The target was a HotDog ACOT-type domain-containing protein from Amylolactobacillus, or possibly one domain of it.

Target sequence: MRVKDTIDIHHFKVEQADLNHLGILFGGKLLAKIDSSLAGSVKKMTNERAVTGSVDKVRFIKALALGEEVTIKSMVSGHSDRVIEVLGLIYNGEHELAAYAMLTFVVLNKQVKLPELVPETEFEANLIAGFLKRAELSQALHNEIKTELTTRDERDI

The binder was a 124-residue nanobody, numbered here sequentially along its chain.

Starting sequence: QVQLVESGGSLVQPGGSLRLSCAASGRTDIIGAIGWFRQAPGKEREFVAAIYWTSGSTNYADSAKGRFTLSRDNTKNTVYLQMNSLKPDDTAVYYCAADLMPRKTFKPEYMEYWGQGTQVTVSS

Predicted complex (target, then binder):
């Protein structure tokens, strides 16, 4: 399967109900749009049901204002057995990068067999080649946090 | 992977009205906006109007403002261009096109998919 076959594109307009007290798109609302949109790339790769396993990185770069026409473009950036990493790029109405995201999804079907990804550009090849390192760093952070949590007692949170 | 088919072009008298249709099929879920462009003989293709696929927001060229109205029928994946108060200068082949990642400007080079065109002639 070519990496480009996992590309999905979603569009939405920032509505009044989506704004925070500063009059810009609420970050939690954008996160919801990112999550639902990036799952589309998992569907294209697998045609299977998946759940969000982690939000590995989200970087907000530019505010999104009322009436902005937002585009979310996503692609699979790497995978293992049932774990699929997806890169999302979020564009404002001027085609400027407003955010980027890296999410990890888990395919519910334990018998799924994921196709190999074939990169066709240097960007795609670099993104796929970097998956194992990104997965190791994510796991290392998770393990560190778990260790810190084991020192918790009933007086802590 | 998006197909666009225009219809509704015909001969009309000055001051008349005409409604053009653009039917989309295939991967319509990736469409950001549908733009209408026109090309008169010996001229370059020029922007007329655009509608954002999901939101229904519209943008009009100065030559179209107040005379042309865009709308979308979500049940039919079809965009309509209602053209009123037609003038001889509106005579052209009208094309619809799909922009997958729209910016606030609409140019022919930004469009990924094009229809075949429909002829509009405004003459007495």

The site lay mostly on the target's strands, spanning D8 to K13, E68 to K73 and Y91, flanked by the G93–H95 loop and helical K44. All structures and binding changes below were computed by a structure prediction model, not measured.

## Round 1: I31L

With the nanobody's I31L swap, predicted affinity weakened sharply. I31, in CDR1, had hydrogen-bonded through its backbone to the target's H11, but the leucine variant could not be placed reliably. Leucine branches farther from the backbone, so isoleucine's shape may have helped support the loop.

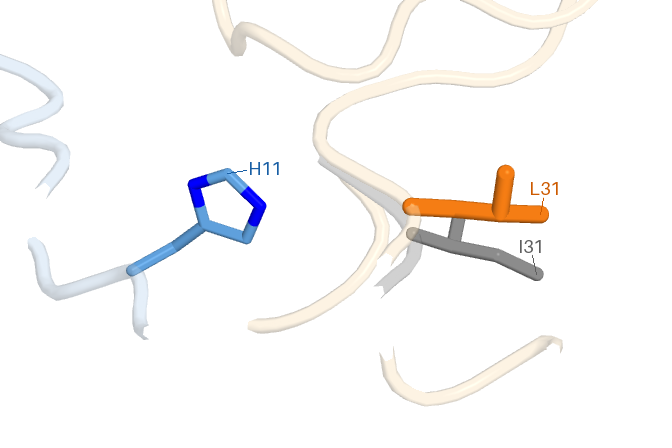
I31L beside the target's H11, with the old side chain gray, the new one orange and target residues blue. Only one of the repeated predictions is pictured each time, with dashes for its possible hydrogen bonds; the text goes by what most predictions agree on, which may be fewer bonds.

## Round 2: D29G

When D29G was introduced, the model predicted looser binding. D29, in CDR1, had sat near the target's similarly negative D8. Glycine removed that charge, yet left the binding arrangement uncertain, perhaps because it made the loop too flexible.

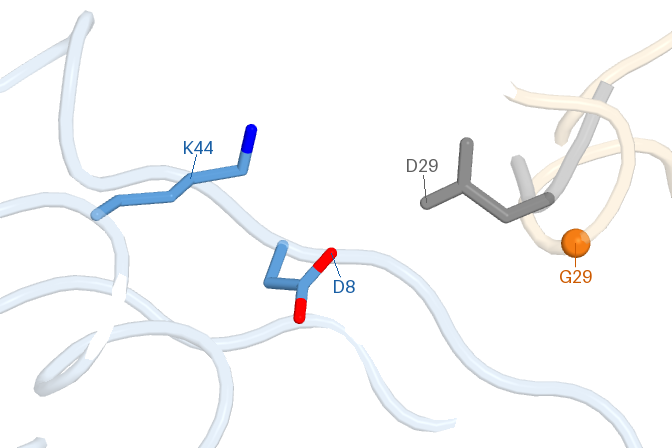
D29G with the target's D8 and K44.

## Round 3: P102A

Next came P102A, and predicted affinity improved greatly. Both residues at this CDR3 position only grazed the target, but neighboring M101 gained a backbone hydrogen bond to the target's T71. Removing proline's ring may have let the loop settle against that strand. The swap was kept, although nanobody I30 and G32 lost hydrogen bonds to the target's H11, as did S57 to its E69.

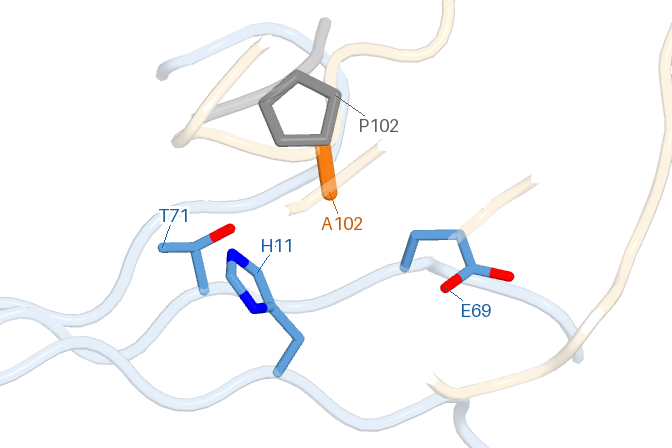
P102A with the target's H11, E69 and T71.

## Round 4: A102V

With A102V, the target was expected to be held far more weakly. Alanine had rested lightly against the target's H11, E69, T71 and G93, whereas valine yielded no dependable model of the complex. Its branched side chain probably needed more room.

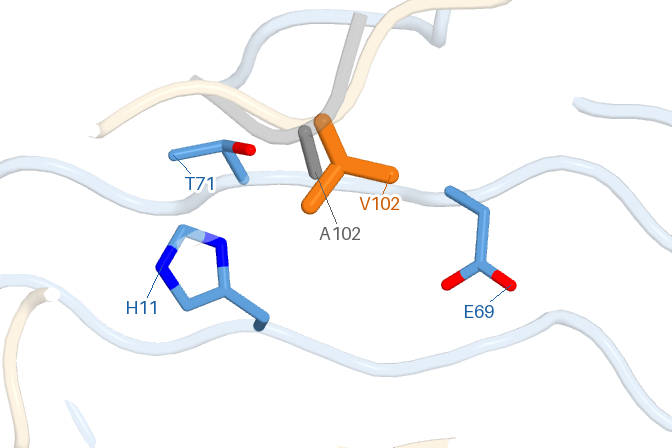
A102V with the target's H11, E69 and T71.

## Round 5: A102N and E112D

Together, A102N and E112D weakened predicted affinity sharply, and the binding arrangement became uncertain. Asparagine added polar bulk at position 102, while aspartate shortened a CDR3 residue that had no consistent target contact. Crowding at 102 was plausible, but the two effects could not be separated.

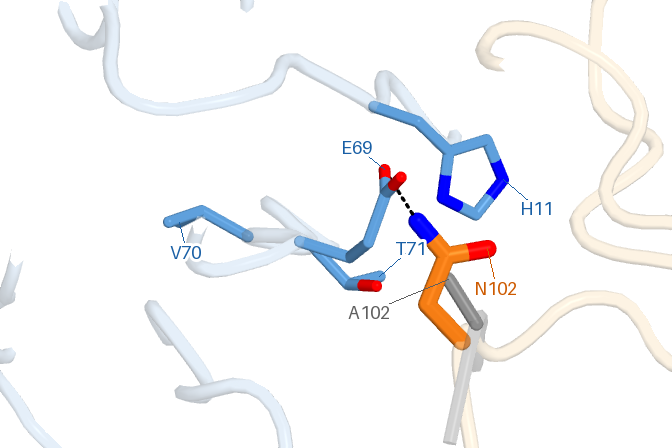
A102N with the target's H11, E69, V70 and T71.

## Round 6: L100P

Introducing L100P gave much looser modelled binding. L100, in CDR3, had packed against the target's I9 and made a backbone hydrogen bond to its H11. Proline kept the bond but lost the packing, and nanobody I31 lost its own bond to H11. Leucine's hydrophobic reach probably helped seat both loops.

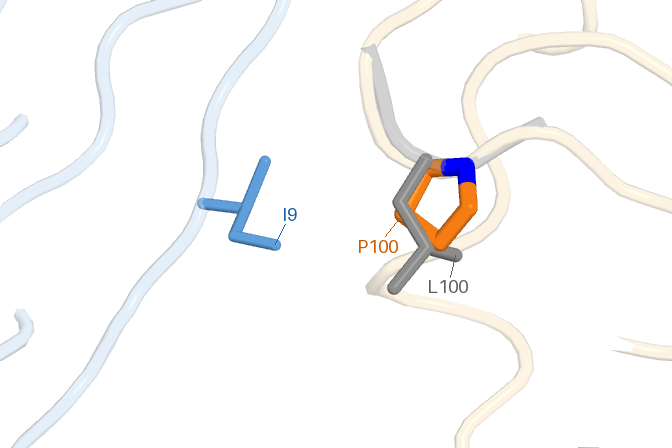
L100P with the target's I9.

## Round 7: K104Q

After K104Q, predicted affinity worsened. Glutamine preserved this CDR3 position's packing and backbone hydrogen bond with the target's G93. However, lysine's salt bridge and packing with the target's E94 disappeared without replacement, which likely explained the decline.

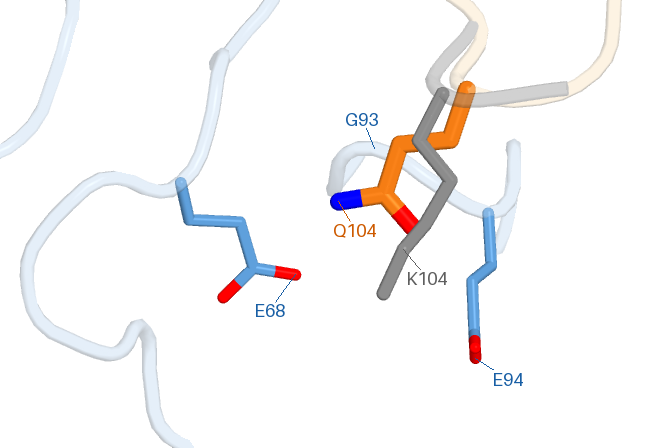
K104Q with the target's E68, G93 and E94.

## Round 8: M101N

With M101N, the target was predicted to be held about equally tightly. Methionine had lain against the target's T71, Y91 and H95. Asparagine packed only against H95 but hydrogen-bonded to the target's K73. Nanobody A102 took over the backbone bond to T71 and met the target's E69, while nanobody T54 met its H11. These gains apparently offset the lost packing, and the swap was not kept.

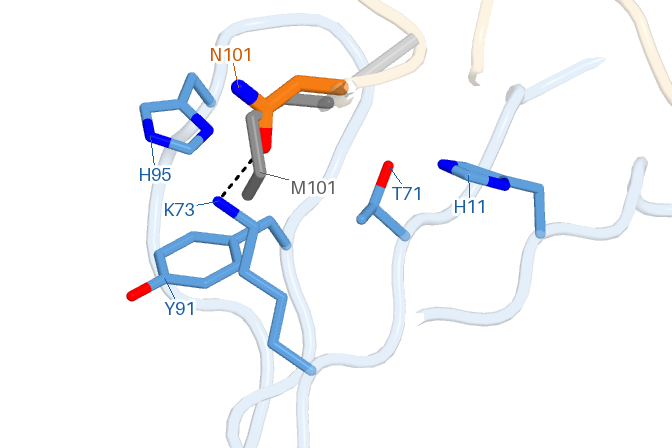
M101N with the target's H11, T71, K73, Y91 and H95.

## Round 9: R103N

R103N weakened predicted affinity. In the best design so far, this CDR3 arginine only brushed the target's G93 and H95. Asparagine did likewise, also grazing its E94, so the contacts did not explain the loss.

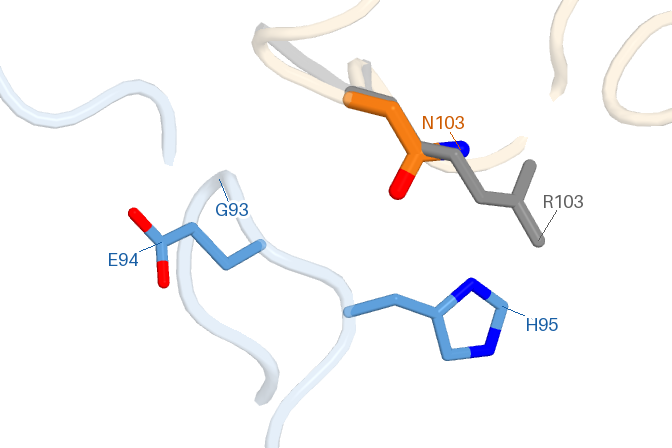
R103N with the target's G93, E94 and H95.

## Round 10: Y52N

Once Y52N was introduced, computed binding became far looser. The CDR2 tyrosine had packed against the target's E69, and with asparagine the model found no convincing placement. A small amide probably could not replace the ring's broad surface.

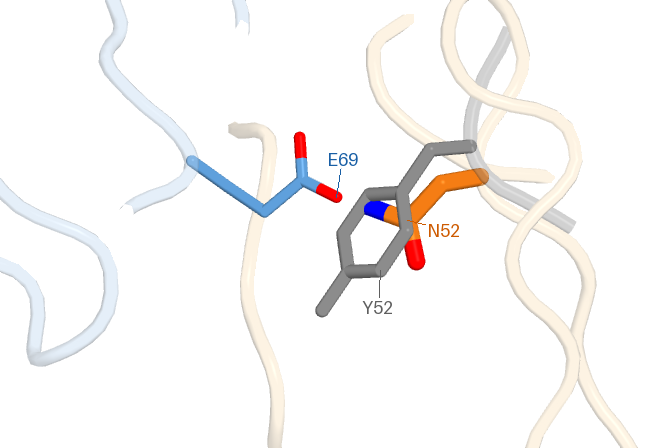
Y52N with the target's E69.

## Round 11: K104S

For K104S, predicted affinity was roughly maintained. Serine lost the salt bridge but hydrogen-bonded to the target's E94 and G93 backbone, while keeping the existing G93 contacts. Unlike glutamine, it still engaged E94, suggesting that hydrogen bonding could substitute for charge. The bond to the target's T71 also shifted from nanobody M101 to A102. With no clear gain, lysine stayed.

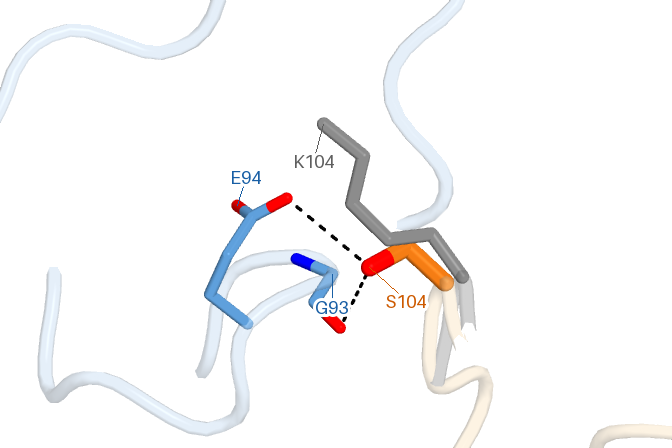
K104S with the target's G93 and E94.

## Round 12: S55R

Under S55R, the predicted hold on the target was far weaker. The CDR2 serine had nestled against the target's K13 and hydrogen-bonded to its E69. Arginine produced no trustworthy arrangement, possibly because it was too large and brought positive charge close to K13.

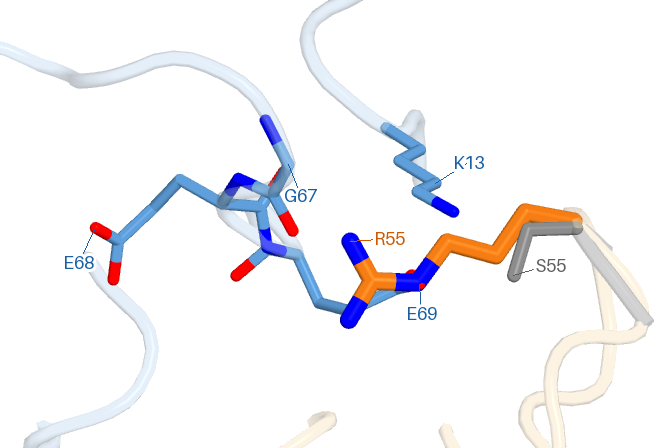
S55R laid onto the earlier design's pose, with the target's K13, G67, E68 and E69.

## Round 13: Y52W

Y52W lowered predicted affinity. Tryptophan packed against the target's E69, as tyrosine had. Nanobody A102 also reached E69 and took over the T71 bond from M101, but similar shifts had accompanied neutral swaps. The contacts offered no clear cause, though tyrosine's size may simply have fitted better.

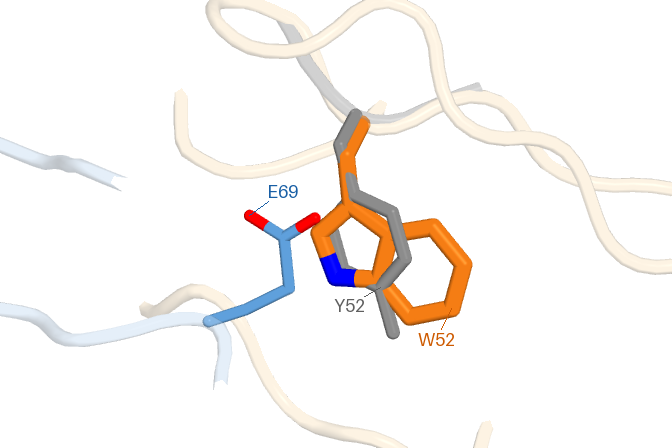
Y52W with the target's E69.

## Round 14: R27E and M101F

Introducing R27E and M101F together gave tighter predicted binding, and both were carried forward. In CDR1, arginine had formed a salt bridge with the target's D8 but sat near its positive K44. Glutamate paired with K44 instead, and nanobody D29 was no longer close to D8.

In CDR3, phenylalanine covered the target's T71, Y91 and H95, as methionine had, and added K73. Nanobody A102 picked up the T71 backbone bond and packing against the target's E69. Better charge matching and broader packing were both plausible, but neither swap was tested alone.

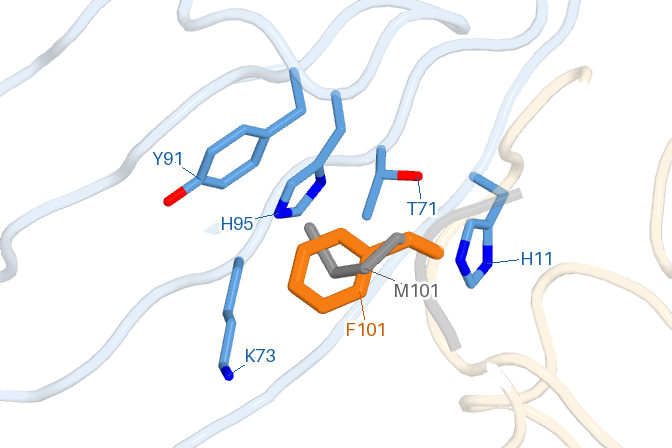
M101F with the target's H11, T71, K73, Y91 and H95.

## Round 15: A102P

With the reversion A102P, predicted affinity worsened. Alanine's packing against the target's E69 and backbone bond to its T71 were lost, as was nanobody K104's packing against G93. New contacts from nanobody S57, F101 and R103 did not compensate. Proline's rigid ring and missing backbone NH probably hindered a close approach to the strand.

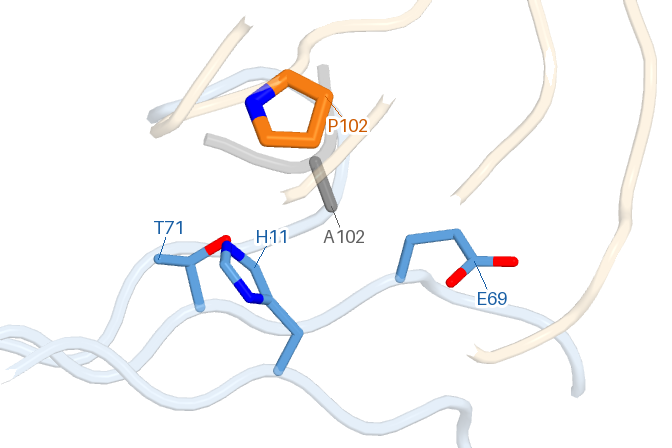
A102P with the target's H11, E69 and T71.

## Round 16: F101W

With F101W, the target was expected to be held much more weakly. Tryptophan touched the same target residues as phenylalanine: T71, K73, Y91 and H95. Nanobody K104 lost its packing against the target's E94, hinting that the larger ring disturbed CDR3, though this hardly explained so large a drop.

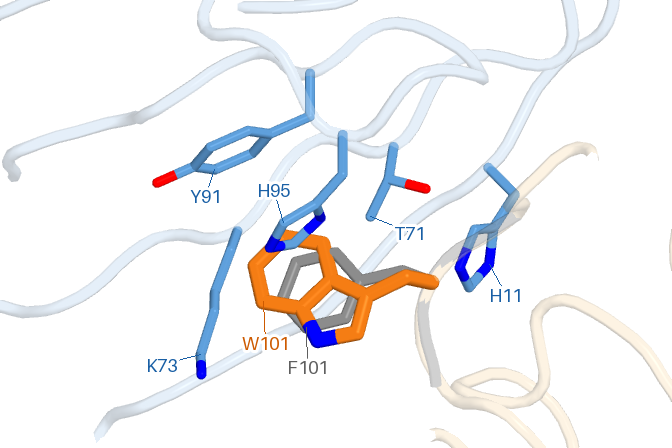
F101W with the target's H11, T71, K73, Y91 and H95.

## Round 17: D29H

D29H improved predicted affinity and was kept. By then, aspartate merely skimmed the target's I9 and H11, whereas histidine hydrogen-bonded to its D8. Given the earlier glycine result, the benefit probably involved supplying a partner for D8, beyond just removing negative charge.

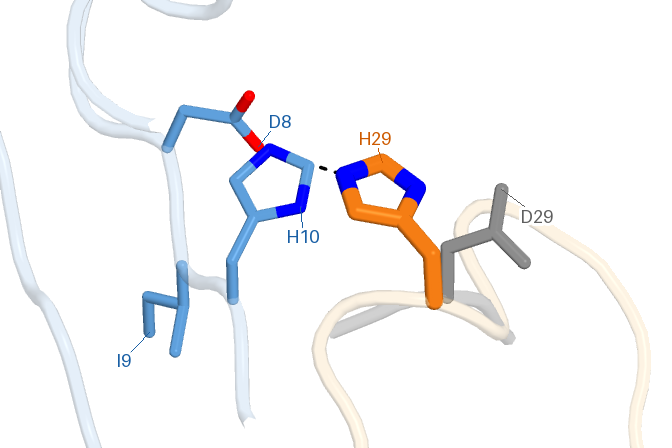
D29H with the target's D8, I9 and H10.

## Round 18: A102L

Introducing A102L gave far looser predicted binding. Alanine was again making only light contact, and leucine packed against the target's E69. Nanobody I30 and G32 regained backbone bonds to the target's H11, but S55 and S57 lost hold of its K13, and K104 lost a salt bridge with its E68. The added bulk seemed to have shifted the neighboring loops.

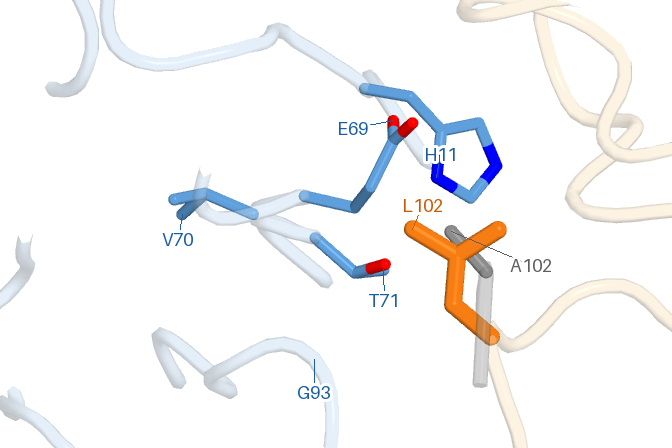
A102L with the target's H11, E69, V70, T71 and G93.

## The final design

The best design overall came from round 17 and carried R27E, D29H, M101F and P102A. Its interface was modelled with confidence, and its predicted binding was far stronger than the starting design's.

Final sequence: QVQLVESGGSLVQPGGSLRLSCAASGETHIIGAIGWFRQAPGKEREFVAAIYWTSGSTNYADSAKGRFTLSRDNTKNTVYLQMNSLKPDDTAVYYCAADLFARKTFKPEYMEYWGQGTQVTVSS

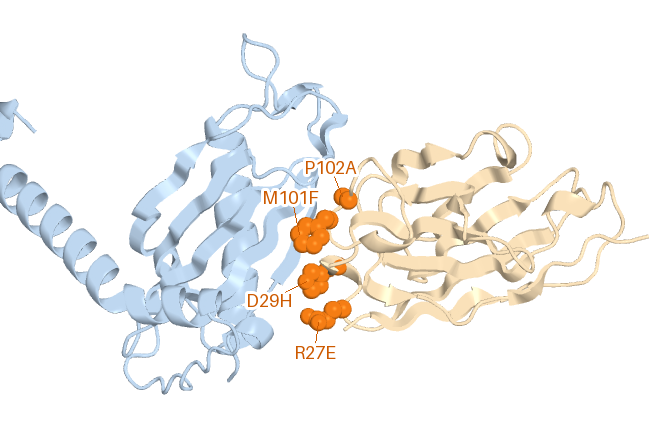
The whole final complex, with the target pale blue, the binder pale orange and side chains differing from the start as orange spheres.

## What this target wants

In CDR3, the predictions favored leucine at 100 against the target's I9, and a small alanine at 102, with the nearby backbone bonding to the target's T71. Phenylalanine at 101 covered the target's T71, K73, Y91 and H95, although methionine and asparagine were workable. Arginine was preferred at 103, and 104 did best with a side chain that engaged the target's E94, either lysine or serine.

In CDR1, the predictions favored histidine at 29 facing the target's D8, and isoleucine at 31 with its backbone bonded to H11. Glutamate at 27 complemented the target's K44, though it was supported only jointly with F101. In CDR2, they favored tyrosine at 52 against the target's E69, and a small, polar serine at 55 between E69 and K13.

The predictions argued against extra bulk at 102, arginine at 55, tryptophan at 52 or 101, and proline at 100 or 102. They also disfavored glycine at 29, leucine at 31, asparagine at 52 or 103, and glutamine at 104. Overall, they favored closely fitting side chains with matched polar partners, leaving the binder's backbone free to approach the target's strands.